Biochemist: A tyrosine followed by three glycines marks this site on the bacterial Holliday junction ATP-dependent DNA helicase RuvB. The binder is an antibody Fv.

The target sequence is: MDRKVLKLILESYGGGPVGIESLAASLNEEVDTIADTVEPYLLKAGYLKRTPRGRTATKLAFDHFNVKYTKEKQEELF

The starting design is: VH: EVQLQQSGPELEKPGASVKISCMASGYTFTRYNMNWVKQSNGKSLEWIGNISPLFDTARYNQKFKDKATLTVDKSSSTAYMQLKSLTSEDSAVYYCARQGQGGDAPGGMDYWGQGTSVTVSS VL: DIVMTQSPATLSVTPGDRVSLSCRASQSIRRLLHWYQQKSHESPRLLIKYASSSGIPSRFSGSGSGSDFTLSINSVEPEDVGVYYCQNGNPLRSTFGSGTKLEIK

Here is the predicted structure of the unmutated complex.
Amino acid sequence: MDRKVLKLILESYGGGPVGIESLAASLNEEVDTIADTVEPYLLKAGYLKRTPRGRTATKLAFDHFNVKYTKEKQEELF
Amino acid sequence: EVQLQQSGPELEKPGASVKISCMASGYTFTRYNMNWVKQSNGKSLEWIGNISPLFDTARYNQKFKDKATLTVDKSSSTAYMQLKSLTSEDSAVYYCARQGQGGDAPGGMDYWGQGTSVTVSS
Amino acid sequence: DIVMTQSPATLSVTPGDRVSLSCRASQSIRRLLHWYQQKSHESPRLLIKYASSSGIPSRFSGSGSGSDFTLSINSVEPEDVGVYYCQNGNPLRSTFGSGTKLEIK
């Protein structure tokens, strides 16, 4: 589940930001299943962070999947 | 500006294959997934599938799994869809459409190509 | 597959009318619902994302969540003629409604 959720964020949501409601809907899972069993591990391991705009994969997550992290020009200014 | 430029109209015989291109410009190609959509007779839209340029992986609507193949060429920022074993039922307009992203509410298909008409003669 | 059902199939209106277009999902899709406008001889255009954003122009707005969604047009203009589609925006398996055609009387 943990790797599946992280890959979904990276592969289907471009690394985020993405809300937990969208993740739950995409996987046909309950929000509590993701929030209680998957997200705590991914946050603790440093693969995700919470932002005001949602869950965002970190550079560590991109490195874990051996894919390049590329910022948009707007993102580089922050 | 974001632009998706599709290849021109195709007229083909039953049983042939066709490969449609969608050249992207104005954004970082690997940051956004590309969707493909079929529109028959100016009617309902059908999602064919999408491809992640970052992972070079495609997902398909089961209906199109044995019909369509999605690929990308990151060096030219171009997505491709190949349709094989054409029948008259494949006659349609085909769109590429970028998957938008942002915030808690990732966007829909925020930019669309102009469409590619495929006509399969009977 | 999640079936998206739109009603009415065709809506004939007078400029200035306030109208509502319905979209229902066969299962909850929470707020992963997008609306598109397609004018004659054009590609579809993203109009409303995530069920309830304001559209461009602002006379368009979306509402709803779960399985029942509405696209509202505050005051219809002649340029709004076209077909409106709702979409289950699940990136793993997306589906579209059959569309509502908006016409001017």
């Amino acid at each position: 589940m943990d790797r599946k959720v992280l890959k979904l964020i990276l592969e289907s949501y471009g690394g985020g930001p993405v809300g937990i409601e969208s993740l739950a809907a995409s996987l046909n899972e309950e929000v509590d299943t993701i929030a209680d069993t998957v997200e705590p591990y991914l946050l603790k391991a440093g693969y995700l962070k919470r932002t005001p705009r949602g869950r965002t994969a970190t550079k560590l997550a991109f490195d874990h999947f051996n894919v390049k992290y590329t910022k948009e020009k707007q993102e580089e200014l922050f | 500006e974001v632009q998706l430029q599709q290849s021109g109209p195709e007229l083909e015989k039953p049983g042939a294959s066709v490969k449609i291109s969608c050249m992207a410009s104005g954004y970082t190609f690997t940051r956004y997934n590309m969707n493909w959509v079929k529109q028959s007779n100016g009617k309902s839209l059908e999602w064919i599938g999408n491809i992640s340029p970052l992972f070079d992986t495609a997902r398909y609507n089961q209906k199109f799994k044995d019909k369509a193949t999605l690929t990308v060429d990151k060096s030219s920022s171009t997505a491709y869809m190949q349709l094989k074993s054409l029948t008259s039922e494949d006659s349609a307009v085909y769109y590429c459409a970028r998957q938008g992203q942002g915030g808690d509410a990732p966007g829909g298909m925020d930019y669309w190509g102009q469409g590619t008409s495929v006509t399969v003669s009977s | 597959d999640i079936v998206m059902t739109q009603s009415p199939a065709t809506l004939s209106v007078t400029p200035g009318d306030r109208v509502s277009l319905s979209c229902r999902a066969s299962q909850s899709i929470r707020r992963l619902l997008h609306w598109y406008q397609q004018k004659s001889h054009e590609s579809p255009r993203l109009l409303i994302k995530y069920a309830s954003s304001s559209g461009i122009p602002s006379r368009f707005s979306g509402s709803g969540s779960g399985s029942d969604f509405t696209l509202s047009i505050n005051s219809v203009e002649p340029e709004d003629v076209g077909v409106y589609y709702c979409q289950n925006g699940n990136p793993l398996r997306s589906t579209f409604g059959s569309g509502t055609k908006l016409e001017i009387k």

Structural biologist: All structures and binding outcomes here are computed estimates, not measurements. Numbering runs sequentially along each chain. Binder residues carry VH or VL, and unprefixed residues are the target's.

Biochemist: VH T28 rests against T70. Does VH T28R bind more poorly than the starting template, as a colleague thinks?

Structural biologist: Yes, it is predicted to. The arginine reaches E76 instead, and VH R31 also leaves T70, so the longer side chain may disturb how this loop meets the target's tail.

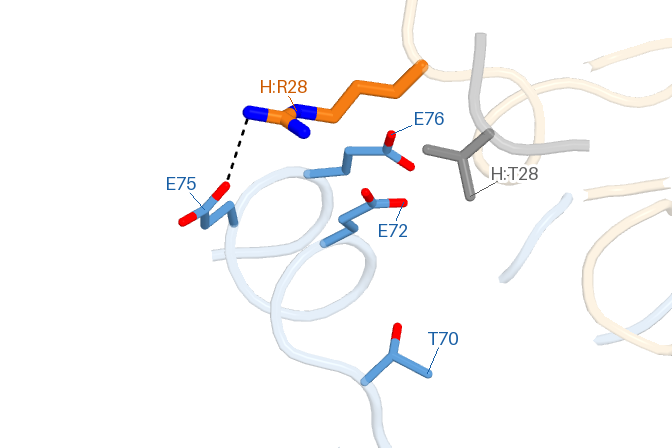
VH T28R near T70 and E76, with the old side chain gray, the new one orange and target residues blue. Only one of the repeated predictions is pictured each time, with dashes for its possible hydrogen bonds; the description keeps to bonds found in a majority of the models.

Biochemist: VH F55 lies against K7, L10, E11, F65 and V67, and VH P106 against Y13 and V18. VL R30 touches A25 and forms salt bridges with E21 and E30. Is VH F55N/VH P106L/VL R30Q predicted to bind more strongly?

Structural biologist: No, far more weakly, with no reliable placement. Losing an aromatic ring and a positive charge could explain it, but the mutations cannot be separated.

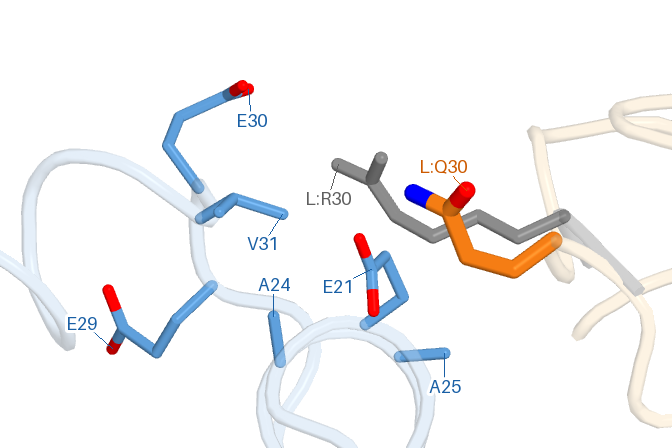
VL R30Q near E21, A25 and E30.

Biochemist: VH D104 shares a backbone hydrogen bond with R53, VL I29 grazes A25, and VL Y50 grazes E21 and S22. Is VH D104G/VL I29Q/VL Y50F favourable or unfavourable?

Structural biologist: Unfavourable, in the prediction. VH G104 bonds to the G19 backbone, VL F50 meets L77, and VL Q29 still grazes A25. The pose shifts and VL R30 loses its E21 salt bridge, which may contribute.

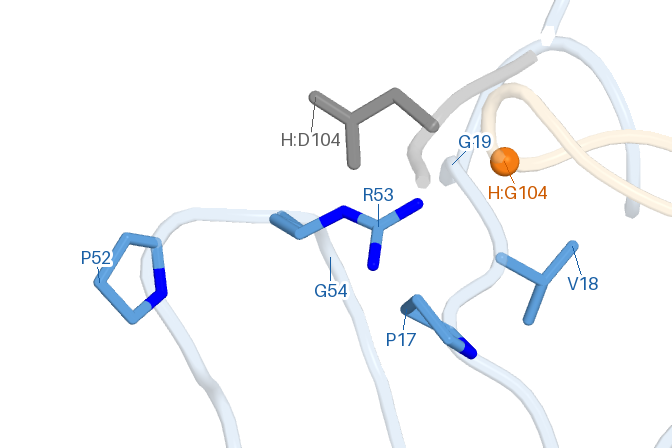
VH D104G near G19 and R53.

Biochemist: VH N33 hydrogen-bonds to the E11 backbone. True or false: VH N33L binds less well than the template.

Structural biologist: False; predicted binding is comparable, and the template stays. Leucine settles against S12, perhaps offsetting the lost bond.

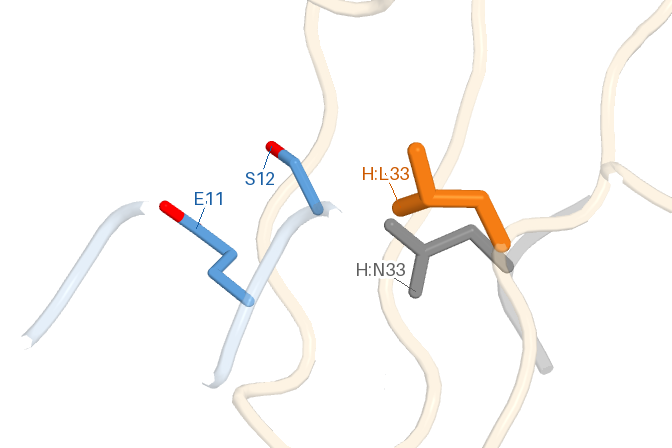
VH N33L beside E11 and S12.

Biochemist: VH R59 only brushes E11. Should VH R59I count as a gain-of-binding mutant?

Structural biologist: No, it is modelled as neutral. Isoleucine just brushes S12, so this position seems peripheral.

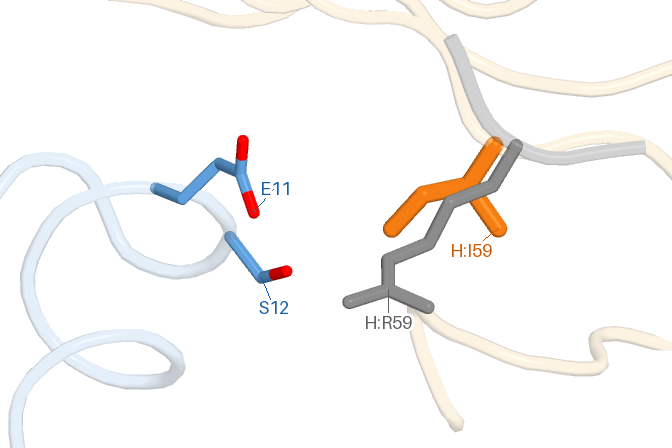
VH R59I beside E11 and S12.

Biochemist: VH F55 occupies the patch around L10 and F65, VH G102 skims P17, and VL Y50 skims E21 and S22. Is my colleague right that VH F55W/VH G102S/VL Y50K binds more poorly?

Structural biologist: Yes, by prediction. VH W55 bonds to the L10 backbone and adds F62 and N66, but gives up K7 and V67. The other two new residues find no lasting partner. The larger ring may fit less well, though this mutant does not isolate it.

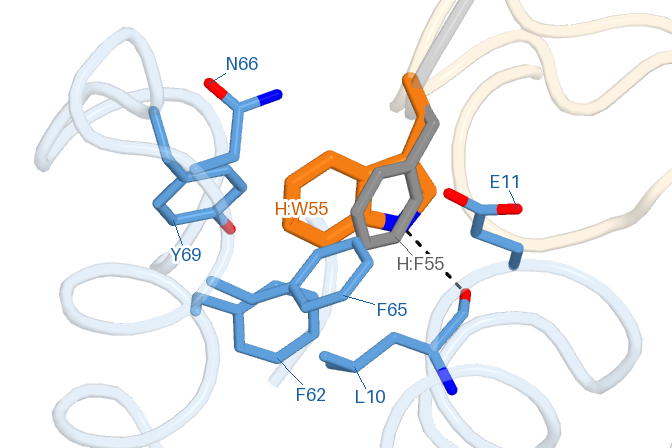
VH F55W near L10, F62 and F65, with the old binder laid onto the new pose.

Biochemist: VH L54 contacts F62 and V67, VL R30 pairs with E21 and E30, and VL Y50 skims E21 and S22. Is VH L54F/VL R30V/VL Y50T expected to bind more strongly?

Structural biologist: No, more weakly. VH F54 and VL T50 make no consistent contact, and VL V30 keeps only A25. Lost hydrophobic packing and lost salt bridges are both plausible causes.

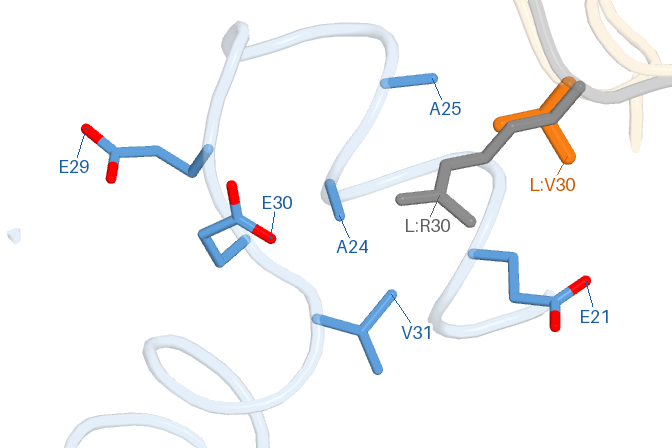
VL R30V near E21, A25 and E30.

Biochemist: VH Q101 lightly touches Y13, G14 and G16. It changes along with the ring beside F65 and the arginine bridging E21 and E30. Is VH F55Y/VH Q101A/VL R30K favourable or unfavourable?

Structural biologist: Strongly unfavourable, as computed. No dependable pose emerges, so contacts cannot explain it. Keeping a ring and a positive charge is not enough in this combination.

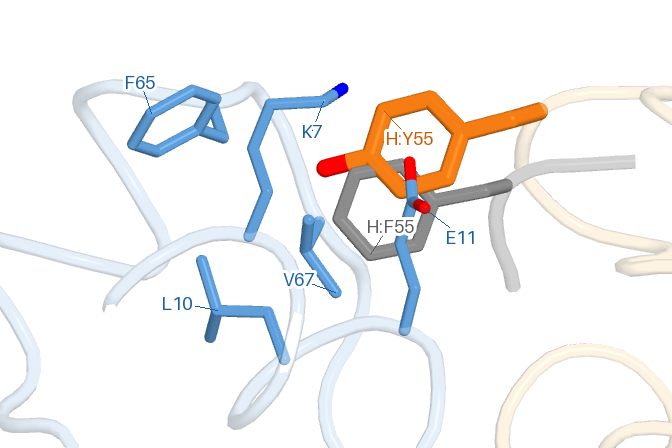
VH F55Y near L10, F65 and V67.

Biochemist: VH G102 skims P17. True or false: VH G102E no longer binds as well as the template.

Structural biologist: True; predicted binding falls sharply, and the pose is uncertain. The loop may need glycine's small size or backbone freedom here.

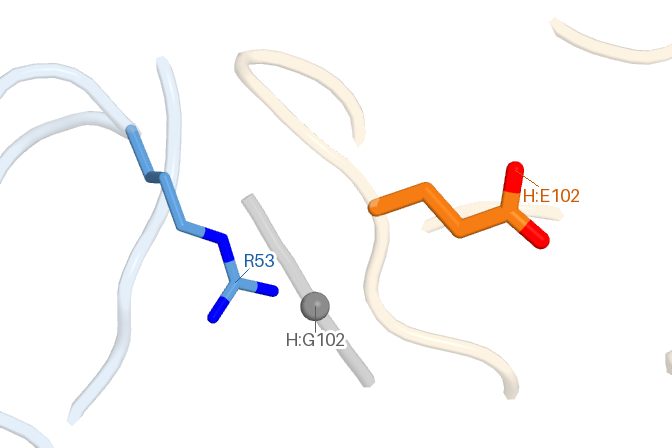
VH G102E near R53.

Biochemist: VH S52 makes a glancing contact with E11. Is VH S52G a gain-of-binding mutant?

Structural biologist: No, it is predicted to lose binding. Glycine still grazes E11, while VH L54 trades F62 for L10 and VH P106 leaves V18. Serine may help hold CDR-H2 in shape.

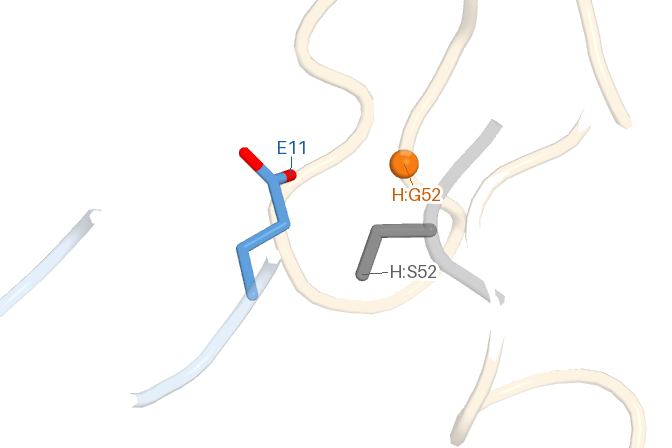
VH S52G beside E11.

Biochemist: VH F55 touches K7, L10, E11, F65 and V67. My colleague thinks VH F55Y alone binds more poorly. What is your opinion?

Structural biologist: The prediction agrees. Tyrosine keeps L10, E11 and F65 but loses K7 and V67, as tryptophan does. This largely nonpolar patch seems to suit a plain phenyl ring better.

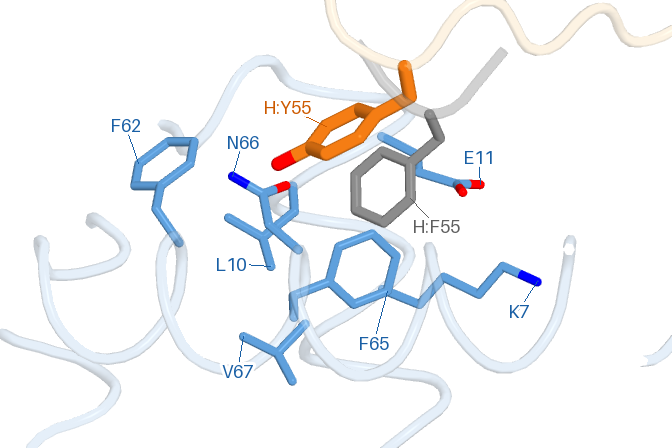
VH F55Y among K7, L10, F65 and V67.

Biochemist: VH P106 rests on Y13 and V18. Is VH P106Q predicted to bind more strongly?

Structural biologist: Yes, it appears to, and it becomes the template. Glutamine keeps both contacts and adds S22, while VH R31 gains F62 and the G16 backbone, although VL N90 loosens from S26. Removing proline may let CDR-H3 settle more comfortably.

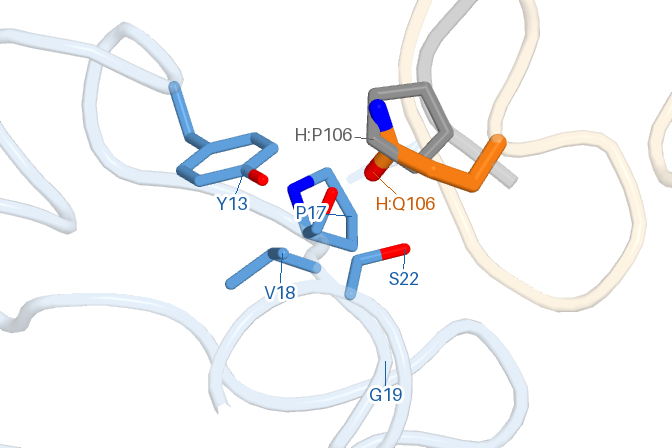
VH P106Q near Y13, V18 and S22.

Biochemist: VL P91 now sits against Y13. Is VL P91V favourable or unfavourable?

Structural biologist: Favourable in the model, so it joins the template. Valine keeps Y13, VH Y32 gains a hydrogen bond to E72, and VL L32 meets S22, while VL L92 leaves L8. Valine may preserve nonpolar packing while freeing the backbone.

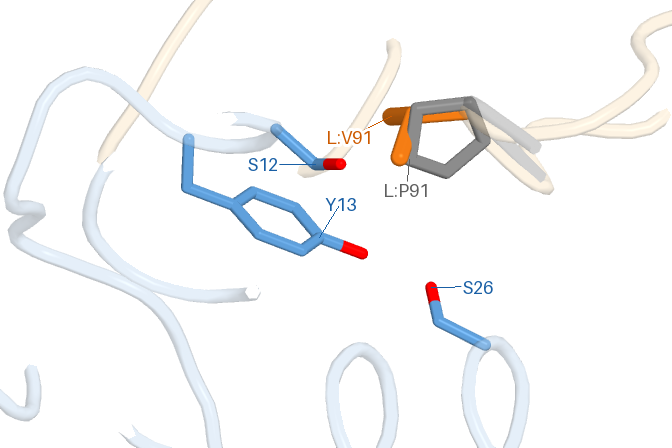
VL P91V near S12, Y13 and S26.

Biochemist: VH Y32 bonds to E72, VH G103 pairs backbones with R53, and VL N90 grazes A25 and S26. True or false: VH Y32T/VH G103D/VL N90F binds less well than the template.

Structural biologist: True, far less well by prediction, with no trustworthy pose. Replacing another CDR-H3 glycine might distort the loop, but either other mutation could be responsible.

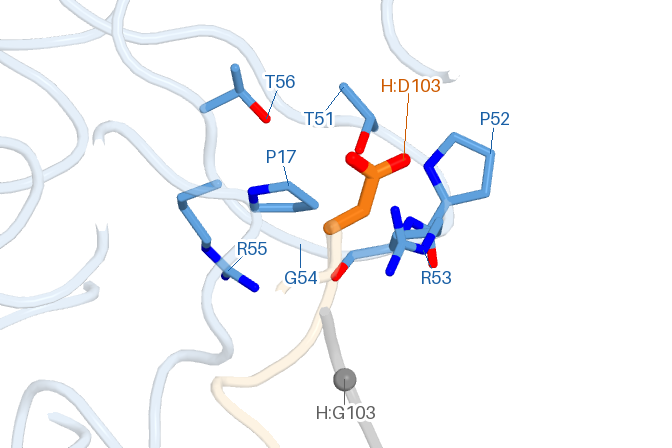
VH G103D near P17 and R53, with the mutant laid onto the earlier design's pose.

Biochemist: VH Q106 now hydrogen-bonds to S22 and the G19 backbone, VL L33 has no stable target contact, and VL N90 grazes A25 and S26. Should VH Q106S/VL L33I/VL N90D count as a gain?

Structural biologist: Yes, it gains predicted binding and becomes the template. VL D90 hydrogen-bonds to S26, VH S106 only brushes P17, V18 and S22, and VL I33 still lacks a partner. VH Q101 gains a bond to the Y13 backbone. The new bonds may outweigh those lost, but no single mutation can take the credit.

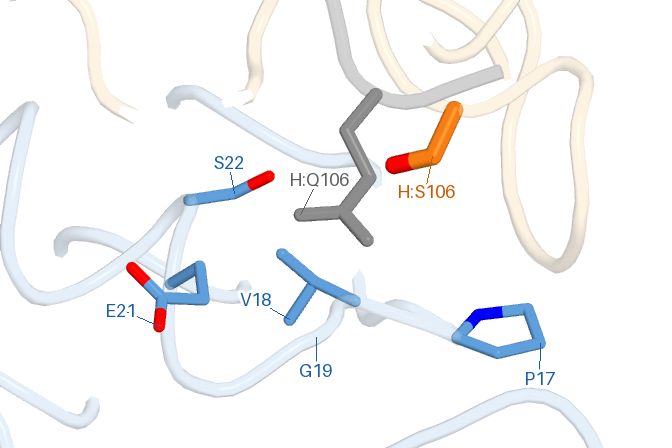
VH Q106S near V18, G19 and S22.

Biochemist: VH R31 bonds to the G14 and T70 backbones, touches F62 and forms a salt bridge with E72. VH N33 bonds to the E11 backbone, and VH A105 has no regular partner. Does VH R31G/VH N33V/VH A105D bind more poorly, as my colleague thinks?

Structural biologist: No, predicted binding is comparable, and the template stays. VH G31 hardly reaches G14 and T70, VH V33 rests on S12, and VH D105 remains unengaged. The contacts do not explain why losing the arginine is tolerated.

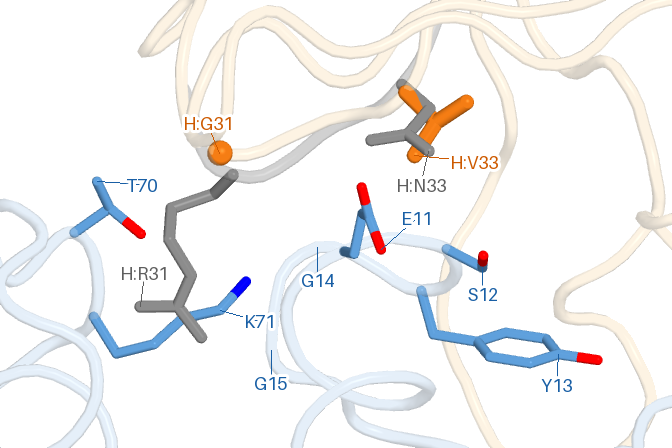
VH R31G/VH N33V near E11, S12, G14 and T70.

Biochemist: Which design is best overall?

Structural biologist: The one carrying VH P106S/VL L33I/VL N90D/VL P91V, which has a confidently modelled interface and is predicted to bind far better than the start.

Its sequence is: VH: EVQLQQSGPELEKPGASVKISCMASGYTFTRYNMNWVKQSNGKSLEWIGNISPLFDTARYNQKFKDKATLTVDKSSSTAYMQLKSLTSEDSAVYYCARQGQGGDASGGMDYWGQGTSVTVSS VL: DIVMTQSPATLSVTPGDRVSLSCRASQSIRRLIHWYQQKSHESPRLLIKYASSSGIPSRFSGSGSGSDFTLSINSVEPEDVGVYYCQNGDVLRSTFGSGTKLEIK

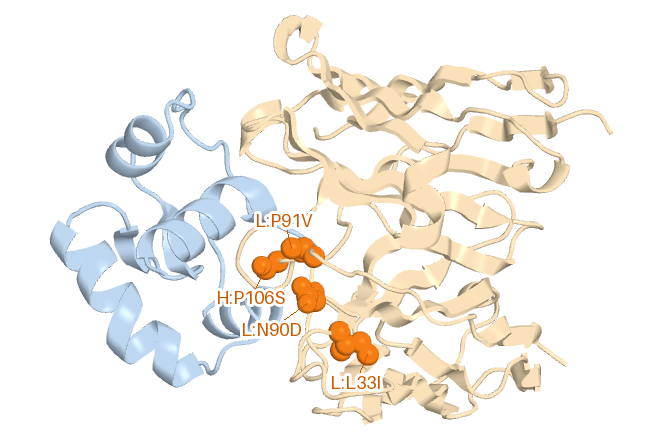
The whole final complex, with the target pale blue, the binder pale orange and side chains that differ from the start as orange spheres.

Biochemist: What does this target want from a binder?

Structural biologist: The predictions favour hydrophobic VH L54 and VH F55 against L10, F62, F65 and V67, with small hydroxyl-bearing VH S52 and VH T57 bonding to E11. They favour glycines at VH 102 and VH 103, whose backbones meet P17 and R53, and glutamine or serine over proline at VH 106. Y13 is held by polar VH Q101 and nonpolar VL V91, while positive VL R30 pairs with E21 and VL D90 accepts a hydrogen bond from S26.

VH 33 and VH 59 appear tolerant. The single mutants argue against arginine at VH 28, glycine at VH 52, tyrosine at VH 55 and especially glutamate at VH 102. Replacing VL R30 also looks risky, though that evidence comes only from combined mutations.